Scientist: The target is a tetratricopeptide repeat protein: MLYTDYGFTLVALGRFEEAVGPLQQGLTRNAAVPHAQNALGYAFANMQMLQEAQDAFAQGLEYDPENPLIWSNLAVVWMAAGAFQQAAQGLEKALALETGP

The starting nanobody, numbered sequentially, is: QVQLQESGGGLVQAGDSLRLSCAASGRISITYIMGWFRQAPGKEREFVAASFLKTYYADSVKGRFTISRNNAKNTVYLQMNSLKPEDTAVYYCVAVSALRDIEELIGDSADYWGQGTQVTVSS

Predicted complex (target, then binder):
């Protein structure tokens, strides 16, 4: 859907506040798009909206629970919140997923 | 909003095992650290165990208690082995936001608390 593509472009341009609306509109039509959930969480994180960022990333993990990018972004949110043990464990999870089996 | 309901408490003999269960009504997977506290009569609540990506235990229960979770059932468990009379307490299931530092999980700092289930260990 064009809404999520527009949102991705805005995120890539660093226009985070503008990206939220389009991303949410696309996710209203199809919530099972982990990449869009990740982009939404990334936008919220860059806006220092840590609760909203965590919720978006967690939703992405519902549909793609072994996505190392989402885990690493979530770890950044936890780091920003001062939740350092959670951040370390999130990064360990992301690293384990990238090295496979 | 998360509602928590414990079950599995009861009266047992020293040395016995019990398994507590906690059912959650909301989504609790990675956005919450799940855990257990207990309160003996006349004492303050104390941390027992917590589960996130790793598990954590109070020194008094290490090696005897095991916390685990079933994400598909939104349920957390506490397996209590080698029970002692000093384990007698009301056991509370708790949830705390993963945005909070796990090491700050002491006392009544949890965001959500269950009603509690009584565990009584007789000698």
């Amino acid at each position: 859907m064009l809404y999520t593509d527009y949102g991705f472009t805005l995120v890539a341009l660093g226009r985070f506040e503008e990206a939220v609306g389009p991303l949410q509109q696309g996710l209203t039509r199809n919530a099972a798009v982990p990449h869009a959930q990740n982009a939404l969480g990334y936008a919220f994180a860059n806006m220092q909206m840590l609760q909203e960022a965590q919720d978006a990333f967690a939703q992405g993990l519902e549909y793609d629970p072994e996505n190392p990018l989402i885990w690493s972004n979530l770890a950044v949110v936890w780091m920003a919140a001062g939740a350092f043990q959670q951040a370390a464990q999130g990064l360990e999870k992301a690293l384990a997923l990238e090295t496979g089996p | 909003q998360v509602q928590l309901q414990e079950s599995g408490g009861g009266l047992v003999q020293a040395g016995d095992s019990l398994r507590l269960s906690c059912a959650a009504s909301g989504r609790i997977s990675i956005t919450y650290i799940m855990g257990w506290f207990r309160q003996a009569p006349g004492k303050e609540r104390e941390f027992v165990a917590a589960s996130f990506l790793k598990t954590y235990y109070a020194d008094s229960v290490k090696g005897r208690f095991t916390i685990s979770r079933n994400n598909a059932k939104n349920t957390v468990y506490l397996q209590m082995n080698s029970l002692k009379p000093e384990d007698t307490a009301v056991y509370y299931c708790v949830a705390v936001s993963a945005l909070r530092d796990i090491e700050e999980l002491i006392g009544d700092s949890a965001d959500y608390w269950g009603q509690g289930t009584q565990v009584t260990v007789s000698s």

All structures and binding effects here are predictions and may be mistaken.

What do the binder mutations L53→S, K54→H and A98→F do?

Colleague: They are predicted to impair binding greatly, leaving no reliable pose. Originally, L53 rests against target W71 and Q89, K54 pairs with target E92, and A98 meets target W78. Phenylalanine may crowd that spot, but the mutations aren't separated.

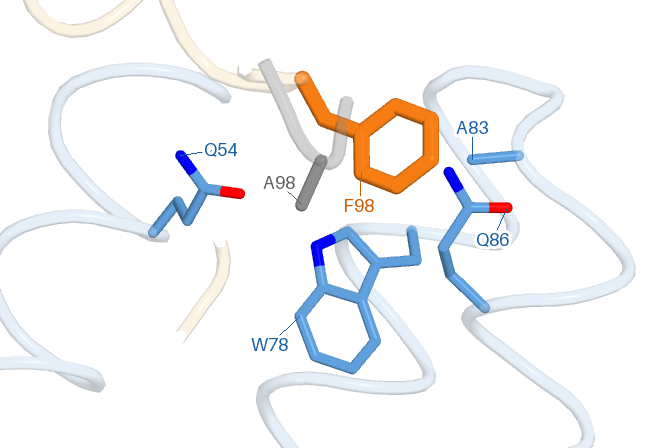
A98→F overlaid on the earlier pose, with the old side chain gray, the new orange, and target Q54, W78 and Q86 blue. Here and below, any dashes link polar atoms that lie close in one sampled model; the discussion ignores those that don't recur across predictions.

Scientist: What about R27→Y, T31→E and F52→W?

Colleague: The predicted effect is strongly negative, and the binder's placement is uncertain. Tyrosine cannot keep R27's salt bridge to target E62, and tryptophan may not fit F52's place against target W78 and Q86.

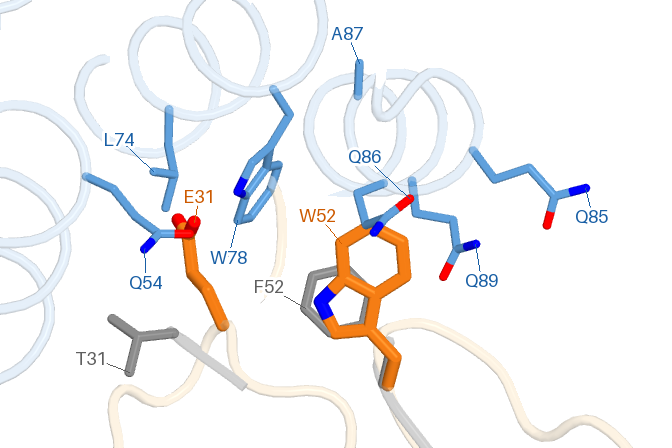
F52→W and T31→E overlaid on the earlier pose, near target Q54, W78 and Q86.

Scientist: And F52→L with K54→F?

Colleague: Predicted binding falls sharply, with no dependable pose. Plausibly, the binder misses the ring against target W78, the positive charge beside target E92, or both.

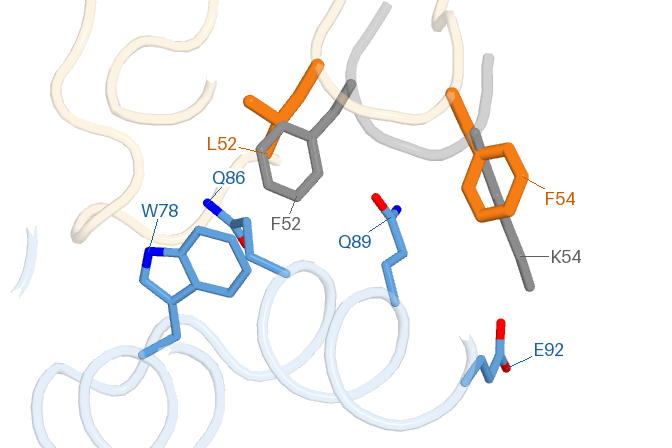
K54→F and F52→L with target W78, Q89 and E92.

Scientist: How do R27→W, F52→L, L53→V and L99→I fare?

Colleague: This mutant is also predicted to bind far worse. L99 normally nestles among target L50, Q51, Q54 and A81. Isoleucine branches closer to the backbone and may fit poorly, though no trustworthy structure shows this.

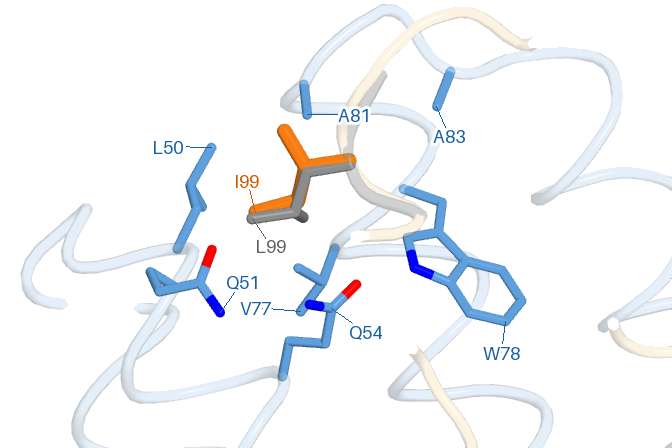
L99→I among target L50, Q51, Q54 and A81.

Scientist: What happens with T31→R, L53→I, K54→D and S97→N?

Colleague: They are predicted to improve binding, making this mutant the reference. T31 merely rested on target Q54, whereas the longer, positive R31 meets target A58, hydrogen-bonds to Q59 and pairs with E62. N97's amide bonds to target Q51 and Q54, which serine only grazed, and I53 adds contact with target W78. These gains apparently outweigh placing D54 near the like-charged target E92 and losing Y56's bond to target Q85.

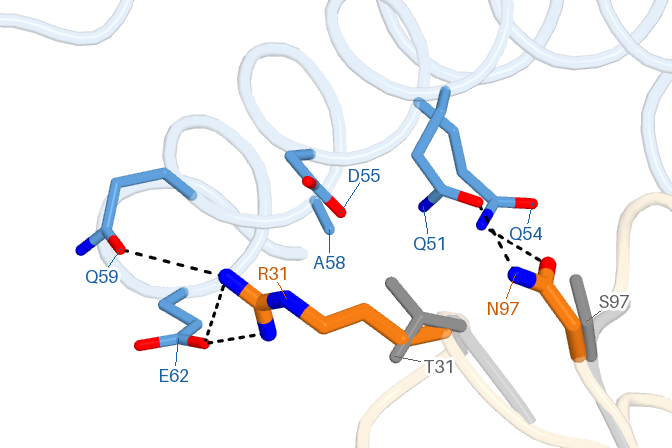
T31→R and S97→N with target Q51, Q54, Q59 and E62.

Scientist: From there, what of R31→L, Y56→P and L99→V?

Colleague: The predicted effect is very negative, with no settled pose. Leucine cannot make R31's polar contacts, proline lacks Y56's hydroxyl for bonding to target Q89, and valine has less reach than L99.

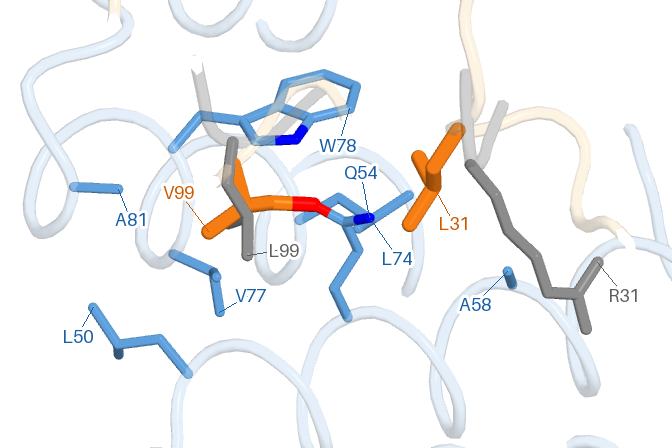
L99→V and R31→L near target L50, Q54, A58 and A81.

Scientist: And R31→H, F52→Y, N97→T and E103→A?

Colleague: They are predicted to impair binding severely. No clear pose emerges, but the shorter residues at 31 and 97 may no longer reach target E62, Q51 and Q54.

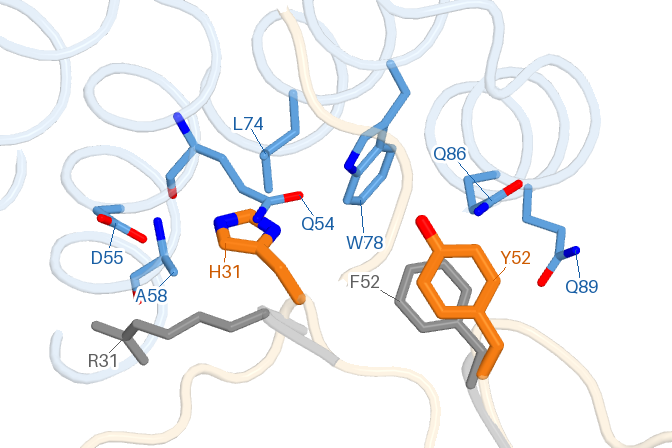
R31→H and F52→Y overlaid on the earlier pose, near target A58, W78 and Q86.

Scientist: What about R31→S, F52→Y and D101→L?

Colleague: Modelled binding is far worse, and the binder sits differently. S31 and Y52 make no lasting contact, while L101 lies against target F8, V11, A12, A39 and Y42. That hydrophobic patch seems a poor substitute for the original site.

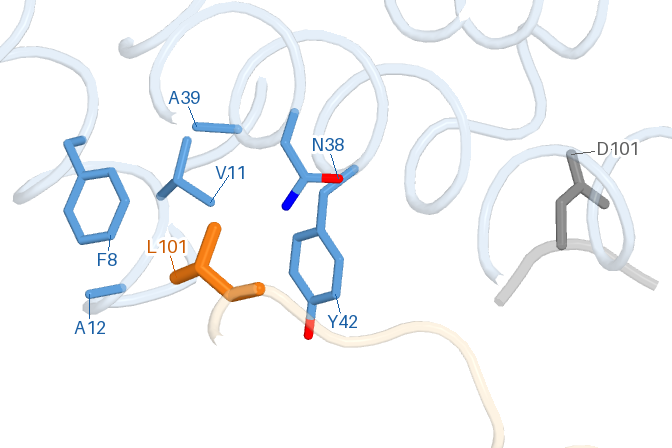
D101→L near target F8, V11 and Y42, with the old binder overlaid on the new pose.

Scientist: How about I33→M, R100→D and D101→F?

Colleague: The predicted effect is negative. D100 keeps the backbone bond to target Q86, but the binder shifts: position 33 leaves target Q86, R31 loses its pairing with target E62, and D54 loses its backbone bond to target Q89.

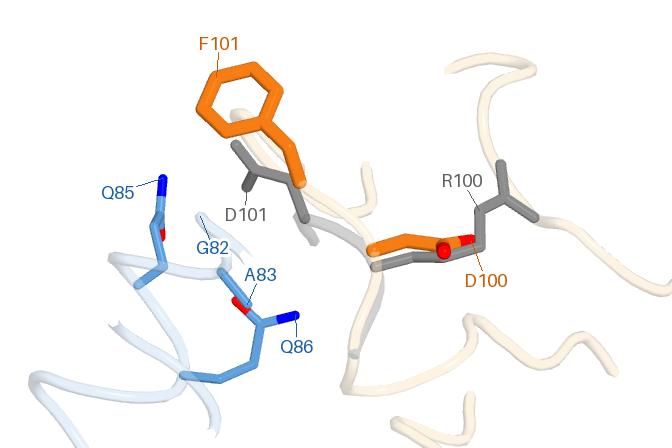
D101→F and R100→D beside target G82, Q85 and Q86.

Scientist: What do F52→M, I53→H and D101→S give?

Colleague: A large predicted loss of binding. Positions 52 and 53 both lose target W78, and 53 also loses target W71. Those broad rings probably favor phenylalanine and isoleucine over flexible methionine and the more polar histidine.

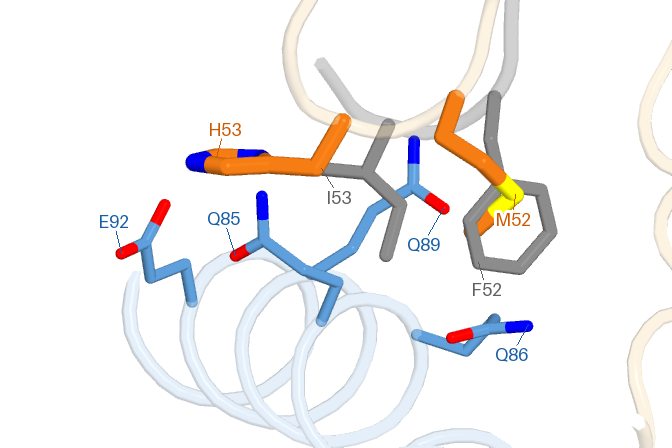
I53→H and F52→M near target Q86 and Q89, with the old binder overlaid on the new pose.

Scientist: And R31→K, A98→L and D101→H?

Colleague: They are predicted to impair binding heavily, and no convincing pose remains. A98's backbone bonds to target Q86, so a bulky side chain may obstruct that close approach, as suspected for phenylalanine.

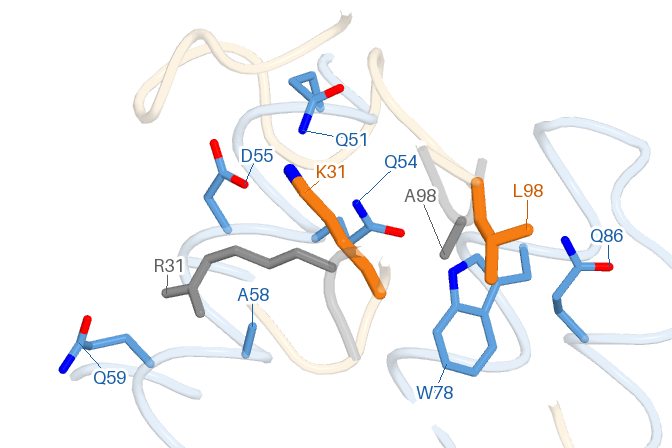
A98→L and R31→K overlaid on the earlier pose, near target D55, W78 and Q86.

Scientist: What if R31→K comes with F52→G and I102→M?

Colleague: Predicted binding declines. K31 finds a salt bridge with target D55 in place of E62, but glycine gives up F52's contacts with target W78 and Q86. A98 also loses its backbone bond to target Q86.

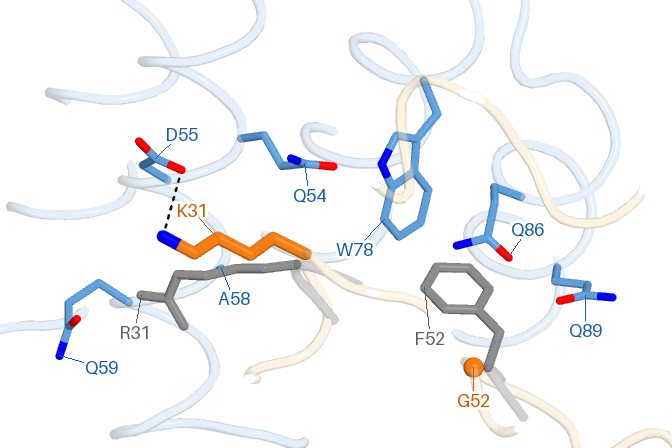
R31→K and F52→G with target D55, W78 and Q86.

Scientist: How do S29→K, R100→Y and D101→S compare?

Colleague: Their predicted effect is negative, though the contacts don't explain why. Positions 29 and 101 stay marginal, and Y100 keeps the backbone bond to target Q86.

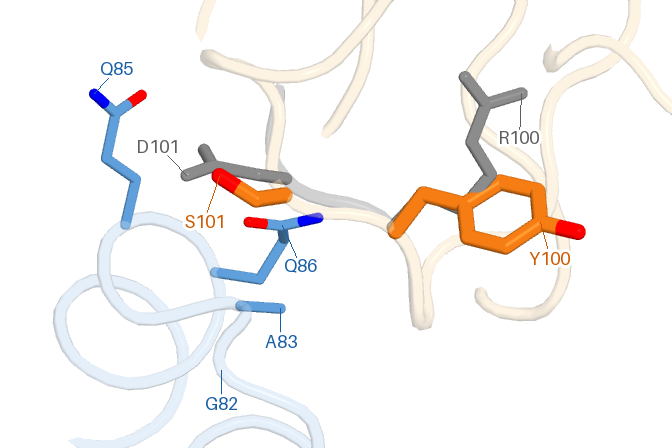
D101→S and R100→Y beside target G82, A83 and Q86.

Scientist: And L99→F with D101→N?

Colleague: The pair is predicted to impair binding. F99 additionally reaches target V77 and W78, but N97 loses its bond to target Q54, I33 leaves target Q86, and N101 has no lasting contact. The extra bulk may disturb neighboring residues.

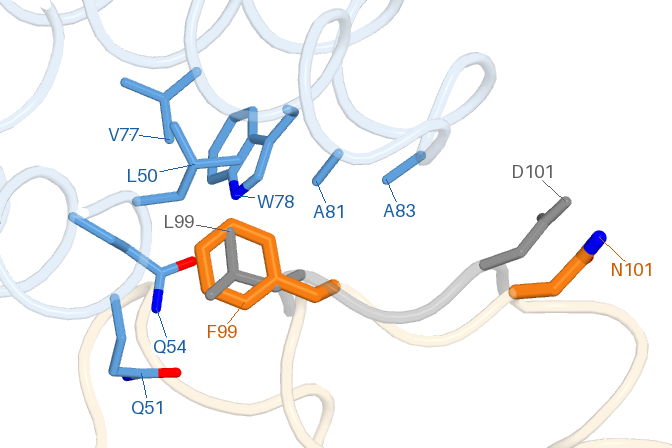
L99→F and D101→N with target Q54, V77, W78 and A83.

Scientist: What about Y56→F and A98→G?

Colleague: Binding is expected to weaken. Without the hydroxyl, F56 cannot hydrogen-bond to target Q89. G98 retains the backbone bond to target Q86 but may loosen the loop.

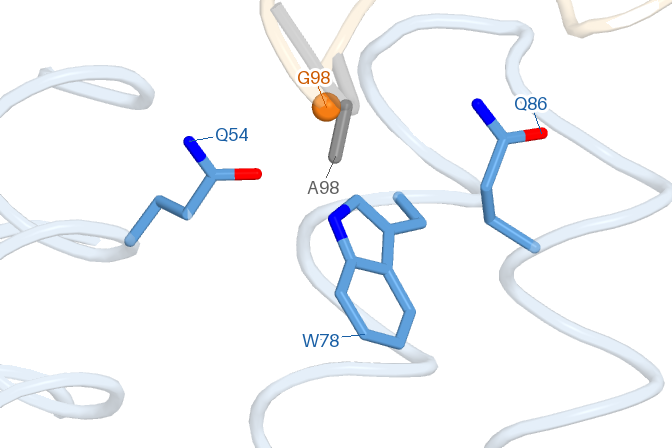
A98→G near target Q54, W78 and Q86.

Scientist: And R31→T, D54→E, N97→S and L99→F?

Colleague: The predicted effect is negative. E54 behaves much like D54, but the binder loses R31's salt bridge and N97's bonds to target Q51 and Q54. F99's wider contact apparently doesn't compensate.

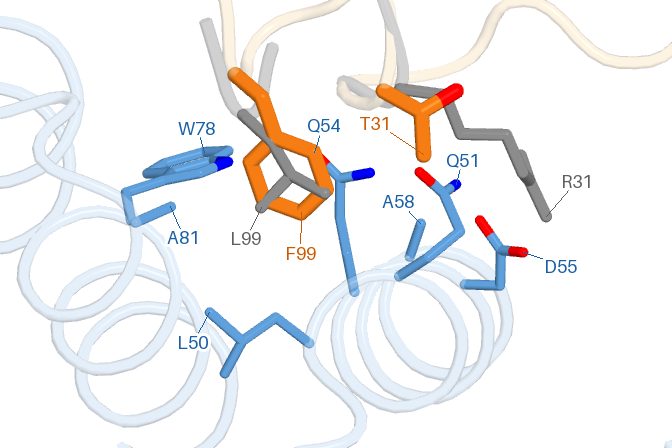
L99→F and R31→T with target L50, Q54, A58 and W78.

Scientist: What comes of I30→L, V96→Q and I102→V?

Colleague: The predicted effect is positive, so this mutant becomes the reference. L30 trades target W78 for L61, staying on a hydrophobic surface. V102 adds a backbone bond to target Q86, and D101 now bonds to the backbone of target F84 and Q85, perhaps because the smaller valine lets the loop settle. Q96 makes no stable contact.

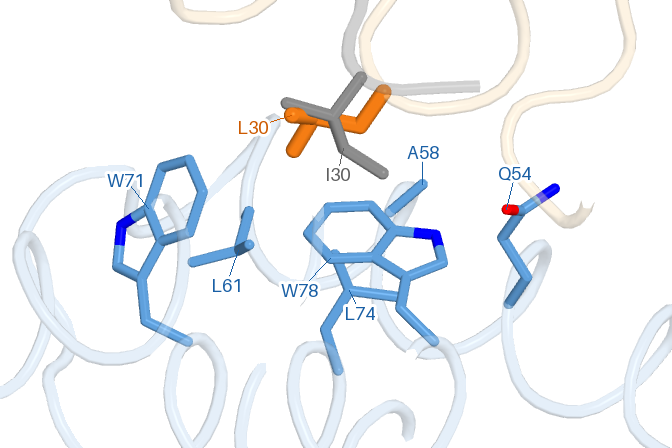
I30→L among target L61, W71, L74 and W78.

Scientist: And I53→L with D108→G?

Colleague: They are predicted to improve binding and are both kept. The contacts leave the reason open: L53 meets target W71, W78 and Q89 as isoleucine did, position 108 stays off the interface, and D54 even loses its contacts with target Q89.

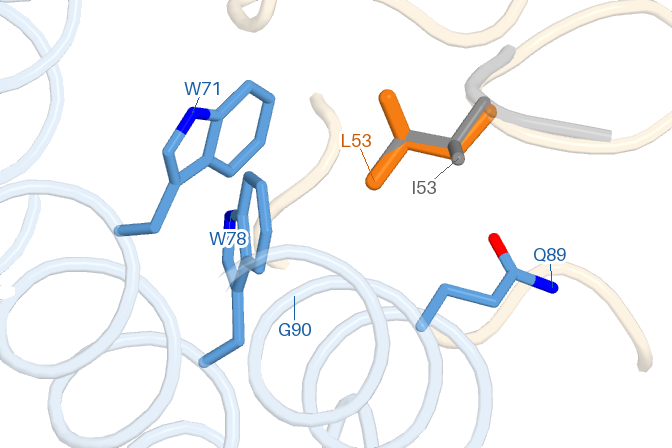
I53→L beside target W71, W78 and Q89.

Scientist: Which design is best overall?

Colleague: This last mutant, predicted to bind far better than the start. It carries I30→L, T31→R, K54→D, V96→Q, S97→N, I102→V and D108→G, with leucine restored at 53: QVQLQESGGGLVQAGDSLRLSCAASGRISLRYIMGWFRQAPGKEREFVAASFLDTYYADSVKGRFTISRNNAKNTVYLQMNSLKPEDTAVYYCVAQNALRDVEELIGGSADYWGQGTQVTVSS

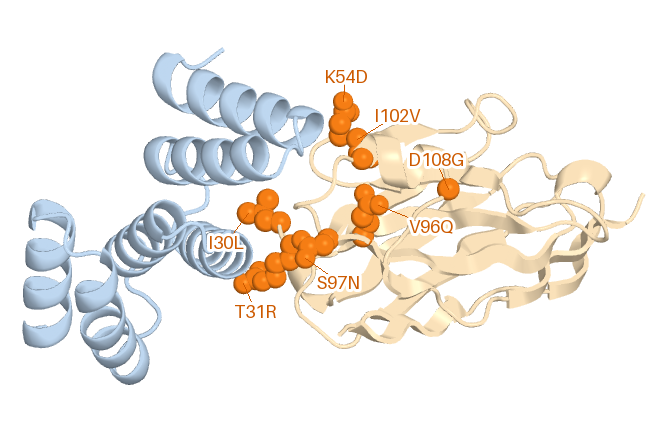
The final complex, with the target pale blue, the binder pale orange and side chains differing from the start as orange spheres.

Scientist: So what does this target want from a binder?

Colleague: The predictions favor well-fitted hydrophobic side chains: L30, F52 and L53 over the target surface around W71, L74 and W78, and L99 against target L50 and A81. They favor positive partners for the acidic residues, with R27 pairing with target E62 and R31, in the final model, with target D55.

Hydrogen bonds complete the modelled interface. N97's amide serves target Q51 and Q54, Y56's hydroxyl serves target Q89, and D101 meets the backbone of target F84 and Q85. The binder's backbone at 98, 100 and 102 holds target Q86.

The predictions disfavor replacing F52, Y56, L99 or D101, enlarging A98, putting polar residues at 53, or shortening R31 and N97. Every mutant combines several mutations, so each single-position preference remains an inference.